# Fitting a minibinder to a staphylococcal AAA family ATPase

The surface covered by this 85-residue minibinder had two parts. The target, an AAA family ATPase from Staphylococcus, offered a strand with backbone groups available for pairing and, beside it, helices that mixed hydrophobic side chains with lysines and arginines.

Target sequence: MSEEQDILQQLGIEEINEDTQKFYSIMAYGKSGTGKTTLATRENNAFIIDVHEDGTQVTKKGFVRKVDSYNTFRNIVANIEKIIKAARDKGVPVDVVVIETAQKLRDITLAHVLHKNNVPKARIQDYGETSKLIVNSIRHLLKVKNEMGFHVVLTGH

Starting binder: EEEESSSLKFLPNFFLEIFRFEFSDDGGGVPILSDKIIEKLLDEIESLVDKIENGDFSEEEIEKLIEKGIEKMKEMVKKYIKENQ

The predicted pose of the binder on its target:
């Protein structure tokens, strides 16, 4: 019993079941995002990552973090488990993380890349690096959402 | 907002283009996508970026590659939605 349990865990063998896909990514598009954010969060407790103050605080209950740089965004994503745990420990059962918006996330990520590379105007490799940074952030959120049990929403217009 | 004139700007915009859908009032809402299809889309984005960065393509050729890549990913999403109705 415990030996069999240990062997499977030691070898990284995971049982396949329907619960591994409980939470999904939802994409919402619309003008300015006010209507779409409201729809996505009306019946949920949201943590809103508000990039360049594009979003509105339309959720009935939840948290918002205003973000104006990629470094702040990266730190939030890297610590999302702790943030969600802390909110839940305070009695706010956060079950959706909203990034508002994809356009502004692209803007702050590209600005970070241009600054890091010390160039005034984007080159092909700067656009490529920006794309890969965004892809990596989304992959991390997809992993954590299944472990912690929350939806991910990326808005745009 | 004219700074988006170069084809090279489209590389970071893939998310805007591949996730853009018209709403329907047929009981619709935002489509729910599985992690599997999203991971495939992320793989396609990285593959396209790598192809463009490692190739000797003109700006016109890069524009066409991006347009084709976006259409491919839109068709992947449409196929996924149809198969999971």
């Amino acid at each position: 019993m415990s030996e069999e349990q240990d062997i499977l865990q030691q070898l990284g063998i995971e049982e396949i079941n329907e619960d591994t896909q409980k939470f999904y990514s939802i994409m919402a598009y619309g003008k300015s995002g006010t209507g779409k954010t409201t729809l996505a969060t009306r019946e949920n407790n949201a943590f809103i990552i508000d990039v360049h103050e594009d979003g509105t605080q339309v959720t009935k209950k939840g948290f918002v973090r205003k973000v104006d740089s990629y470094n702040t965004f990266r730190n939030i994503v890297a610590n999302i488990e702790k943030i969600i745990k802390a909110a839940r420990d305070k009695g706010v059962p956060v079950d959706v993380v909203v990034i508002e918006t994809a356009q502004k996330l692209r803007d702050i990520t590209l600005a970070h890349v241009l600054h890091k590379n010390n160039v005034p105007k984007a080159r092909i490799q700067d656009y490529g690096e920006t794309s890969k940074l965004i892809v990596n952030s989304i992959r991390h959120l997809l992993k954590v959402k299944n472990e912690m049990g929350f939806h991910v929403v990326l808005t745009g217009h | 907002e004219e700074e988006e004139s170069s084809s090279l700007k489209f590389l970071p915009n893939f998310f805007l283009e591949i996730f853009r859908f018209e709403f329907s009032d047929d009981g619709g809402g935002v489509p729910i996508l599985s992690d599997k299809i999203i991971e495939k889309l992320l793989d396609e984005i990285e593959s396209l970026v790598d192809k463009i960065e490692n190739g000797d393509f003109s700006e016109e050729e890069i524009e066409k590659l991006i347009e084709k890549g976006i259409e491919k990913m839109k068709e992947m999403v449409k196929k996924y939605i149809k198969e999971n109705q």

At the start, the binder's first helix lay against target Y127, and the following loop reached target Q103 and I138. Its strand paired with target S25, while its second helix covered target V135 and L142 and formed salt bridges with target K132, R139 and K145.

All structures and outcomes here came from computed predictions of the interface, not from measurements. Each step edited the working design, the best one up to that point, and every edit was to the binder.

## 1. F15Y and D35H

Together, F15Y and D35H caused a large predicted loss and were discarded. Loop residue F15 had rested against target I138, while D35, in the second helix, had made a salt bridge with target K145 and a hydrogen bond with target N146. The edited binder could not be placed reliably, so its contacts were unknown. Burying a hydroxyl or removing the charge could each have been responsible.

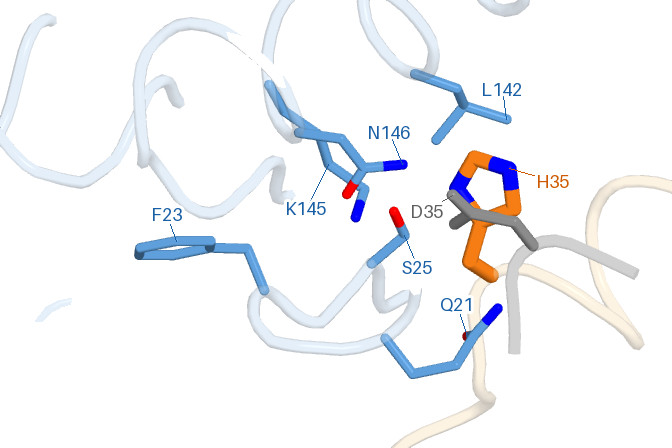
D35H near target K145 and N146, with the old side chain in gray, the new one in orange and target residues in blue. These views use one predicted model apiece and draw its polar contacts as dashes; some don't hold up in repeat predictions, and the text doesn't count them.

## 2. F23S

F23S left the prediction essentially unchanged and was not kept. The loop phenylalanine had only grazed target Y29, and serine found no lasting partner, suggesting that the ring had contributed little.

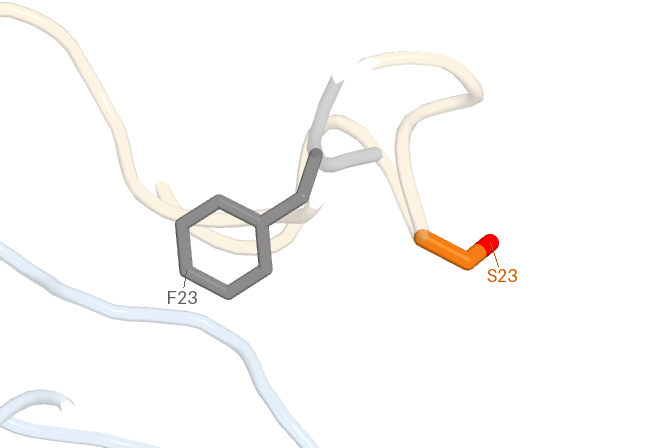
F23S, with the old binder overlaid on the new pose and no target residue near enough to draw.

## 3. L33Y and E39W

The pair L33Y and E39W brought neither a predicted gain nor a loss, so the working design stood. Strand position 33 kept its hydrogen bond to target S25, which used only backbone atoms. In the second helix, W39 gave up a salt bridge to target R139 but lay against target R139, L142 and K143, perhaps compensating with its broad ring.

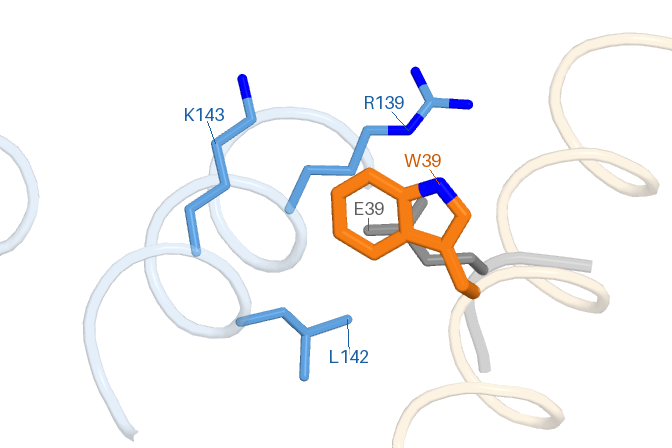
E39W beside target R139, L142 and K143.

## 4. L8A and K9E

L8A with K9E produced a predicted gain, and both entered the working design. In the first helix, A8 still met target I124 but lost leucine's contact with target Y127, while position 9 touched that tyrosine before and after. Glutamate may have suited the nearby positive charge of target R106 better than lysine did, but the contacts gave no clear explanation, and neither edit was tested alone.

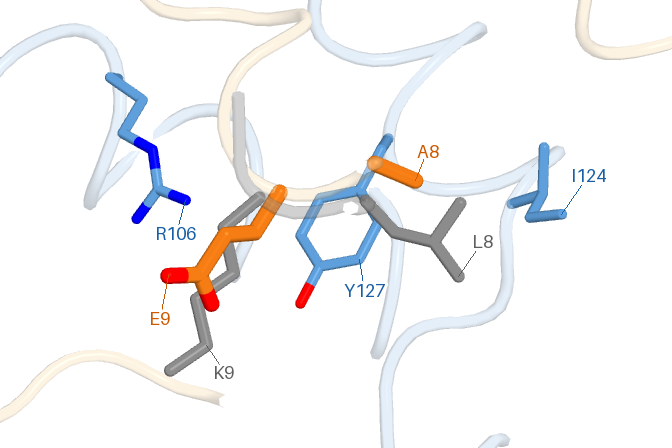
L8A and K9E with target R106, I124 and Y127.

## 5. D25E

D25E made no appreciable difference to the prediction and was set aside. The loop aspartate had brushed target K36, and the longer glutamate held no consistent contact, as might be expected at the rim of an interface.

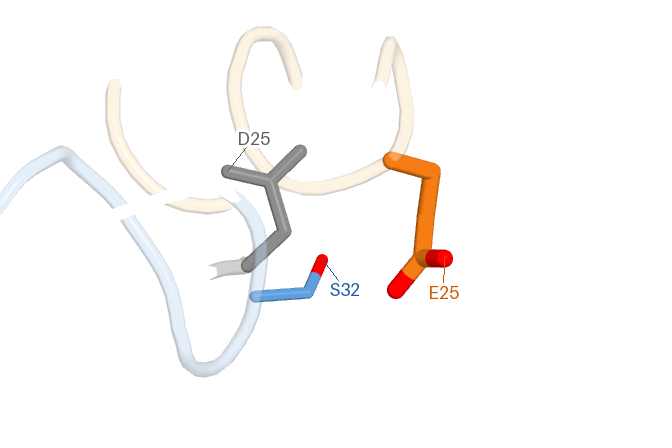
D25E near target S32, with the old binder superimposed on the new pose.

## 6. D43E

The prediction stayed level with D43E, which was not adopted. In the second helix, the salt bridge to target R139 faded to a marginal contact, and binder E39 lost touch with target L142. Binder E39 and E46 also paired with that arginine, which may have made one bridge dispensable.

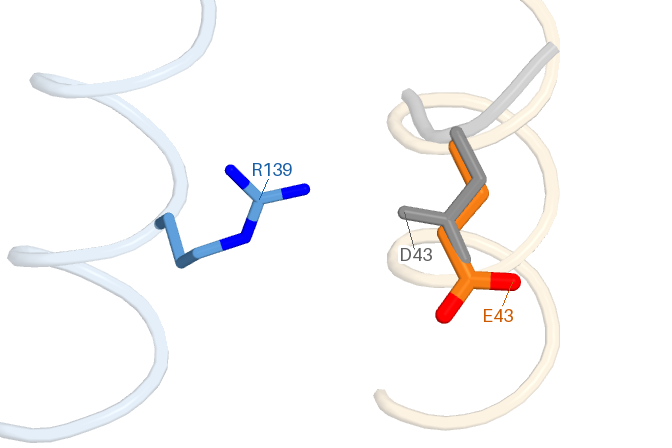
D43E next to target R139.

## 7. P12G

P12G led to a predicted loss, so proline stayed. From the first helix, its ring had nestled against target R106, Y127 and T130. Glycine only skimmed the arginine, and a new contact between binder A8 and target Y127 did not make up the difference. Glycine removes both nonpolar surface and backbone restraint, and either could have mattered.

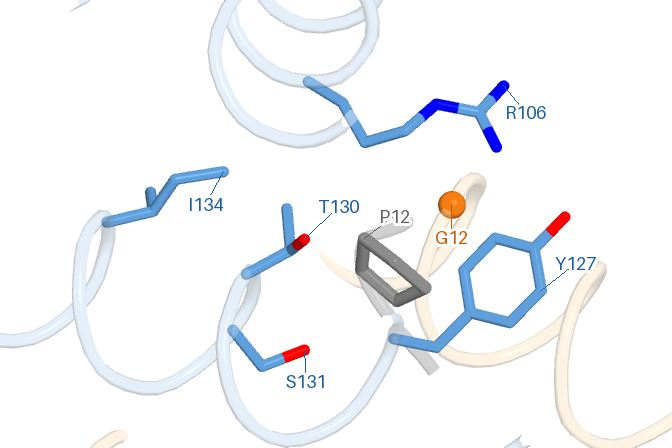
P12G among target R106, Y127 and T130.

## 8. P12G and I32V

A predicted loss followed the pairing of P12G with I32V, and neither was retained. G12 traded the proline contacts for a backbone hydrogen bond to target S131. On the strand, V32 kept target Y24 and added target I26, while binder L11 and I62 reached target G128 and I124, respectively. Given step 7, the missing proline was the likelier cause.

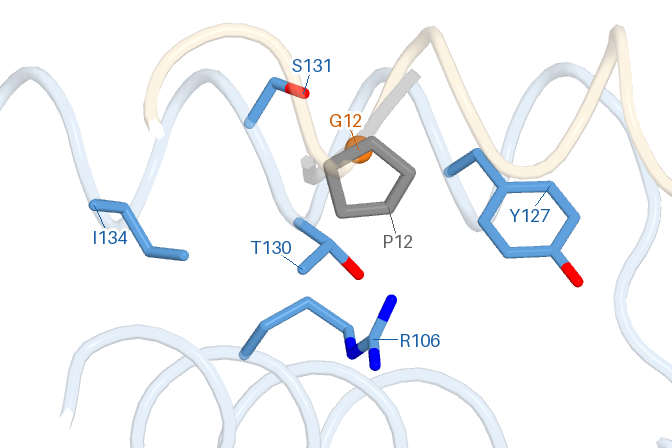
P12G with target R106, Y127, T130 and S131.

## 9. L11S

L11S was neutral in the prediction and was left out. Serine, in the first helix, still touched target Y127 but lost the backbone hydrogen bond to target S131. Binder E9 lost target Y127, and binder P12 lost target R106 and T130. Meanwhile, binder F10, F14 and D35 picked up target Y127, S131 and Q21, respectively, so the rearranged contacts may have balanced out.

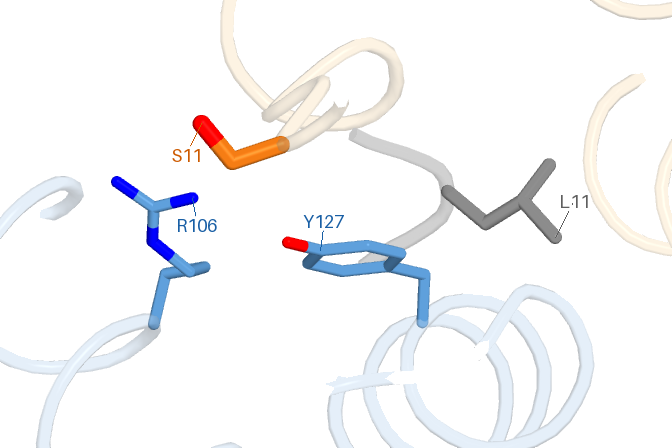
L11S near target R106 and Y127, with the old binder overlaid on the new pose.

## 10. V30I and D50W

No clear predicted change came from V30I and D50W, and both were dropped. Strand position 30 shifted from target I26 and A28 to target M27. In the second helix, tryptophan gave up the salt bridge to target K132 and found no replacement. That bridge appeared expendable, possibly because binder E53 had shared the lysine.

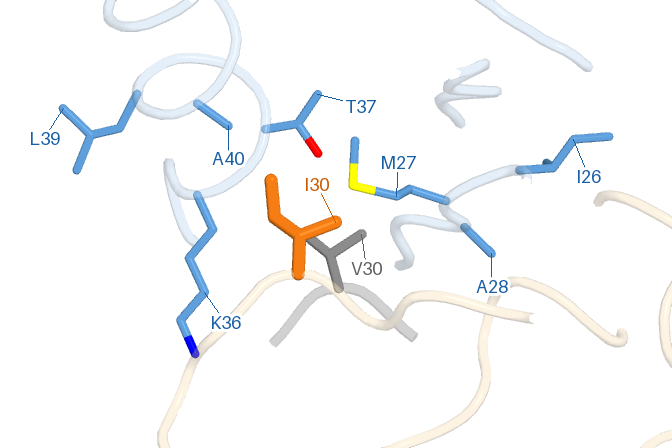
V30I alongside target I26, M27 and A28.

## 11. F15A and E39P

Combining F15A and E39P gave a predicted loss, leaving the working design as it was. F15 had contacted target I138 and made a backbone hydrogen bond to target Y29, whereas alanine merely brushed target S131. P39 lost the salt bridge to target R139 and the contact with target L142, and binder L16 parted from target Q103. A hydrophobic gap and a proline disturbing the second helix were both plausible causes, but they could not be separated.

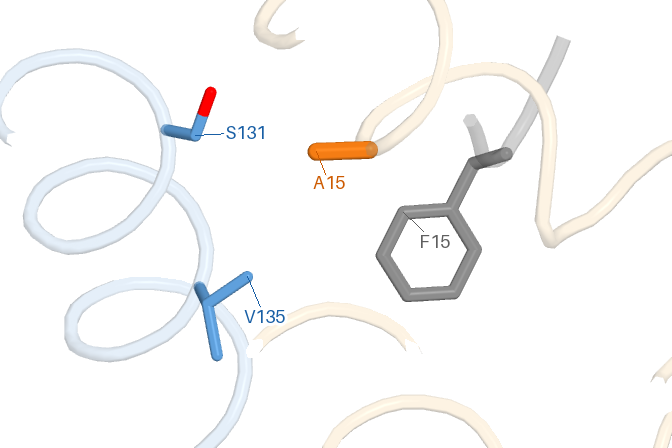
F15A near target S131 and V135, with the old binder superimposed on the new pose.

## 12. P31W

P31W yielded a predicted gain and was carried forward. Proline, which lacks a backbone amide hydrogen, had made only glancing contact with target I26 and M27. Tryptophan formed a backbone hydrogen bond with target M27 and also leaned against it, while binder G29 paired with the backbone of target Y29. Binder F14 gained target I134 and V135, although binder L11 lost target Y127 and binder E46 lost target V135. Longer strand pairing probably helped, but removing proline could not be distinguished from adding tryptophan.

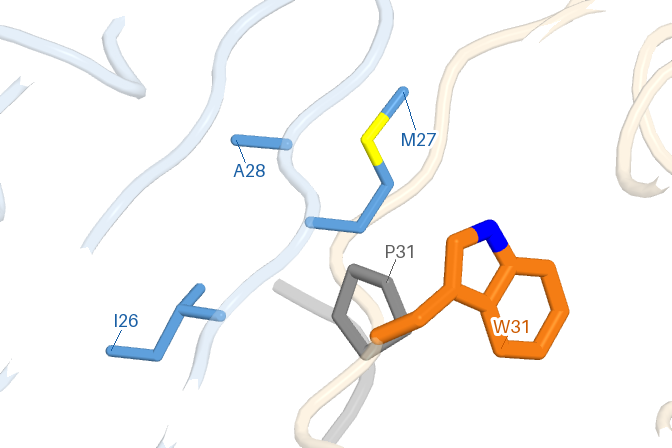
P31W beside target I26, M27 and A28.

## 13. P12G

On the updated working design, P12G brought a predicted loss and was rejected. Close contacts with target R106, Y127 and T130 gave way to faint ones with target R106, Y127 and S131. Binder I52 gained target I124, but binder N13, F14 and L16 each lost some packing, suggesting that proline helped position the residues after it.

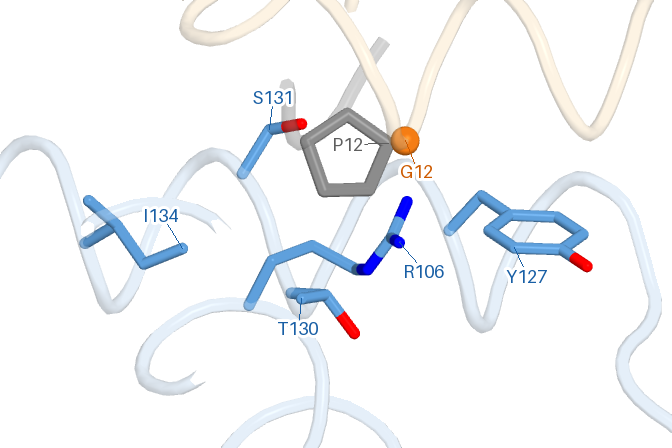
P12G facing target R106, Y127, T130 and S131.

## 14. S34H and N84T

With S34H and N84T, the prediction hardly moved, and neither was kept. Loop position 34 lost a faint contact with target Q21, while position 84, in the third helix, had no lasting partner either way. The hydrogen bond from binder L11 to target S131 and the contact of binder I38 with target S25 disappeared at no evident cost.

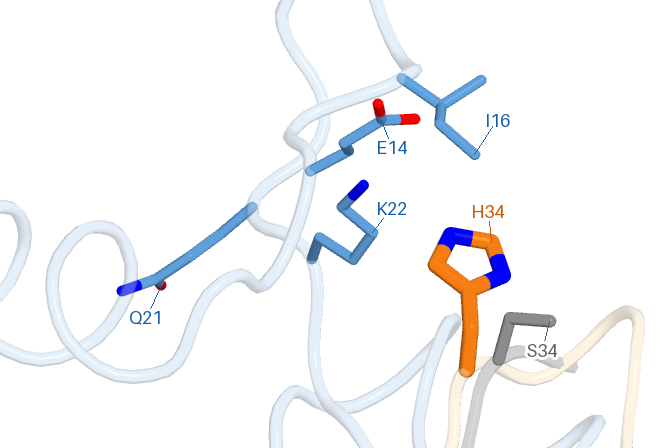
S34H near target E14, I16, Q21 and K22.

## 15. L16F

A predicted gain came with L16F, which joined the working design. The loop leucine had touched target Y29 and Q103, whereas phenylalanine lay against target A102, Q103 and R106. Binder L11 regained target Y127 and binder E46 regained target V135, while binder N13 lost its packing against target R106. The flat ring probably covered this helix more fully, and aromatic faces can interact favorably with arginine.

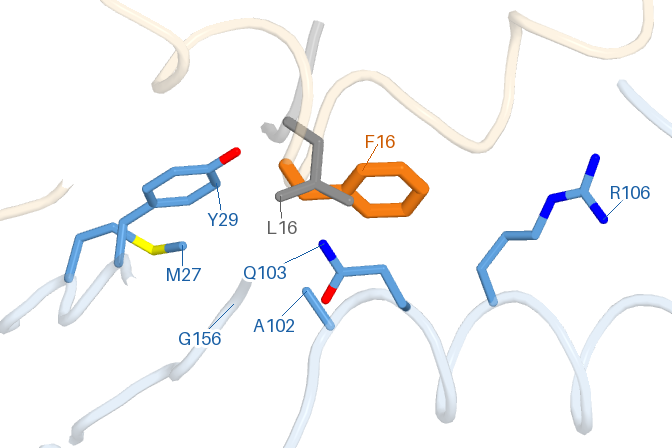
L16F among target Y29, A102, Q103 and R106.

## What the target wanted from a binder

The best design overall carried L8A, K9E, L16F and P31W, a large predicted gain over the start, with a confidently modelled interface.

Final binder: EEEESSSAEFLPNFFFEIFRFEFSDDGGGVWILSDKIIEKLLDEIESLVDKIENGDFSEEEIEKLIEKGIEKMKEMVKKYIKENQ

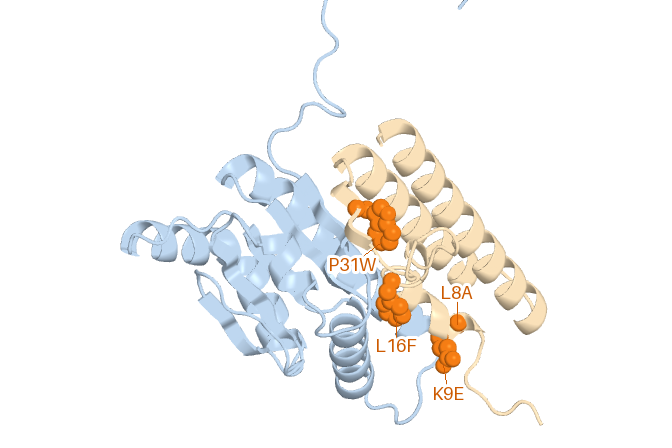
The final complex, with the target in pale blue, the binder in pale orange and side chains that differ from the start as orange spheres.

The predictions favored a binder strand whose positions 29, 31 and 33 paired with the backbones of target Y29, M27 and S25, with tryptophan preferred to proline at 31. Against the target helices, they favored proline at binder position 12, phenylalanine at 16, and A8 with E9 as a pair. Hydrophobic binder residues F15, I38, L42 and I45 covered the patch around target V135, I138 and L142, bordered by acidic side chains facing target K132, R139 and K145.

The salt bridges from binder positions 39, 43 and 50 each appeared dispensable, and edits at peripheral positions 23, 25, 34 and 84 offered no predicted benefit. The predictions argued against glycine at 12, and against replacing F15 together with either histidine at 35 or proline at 39.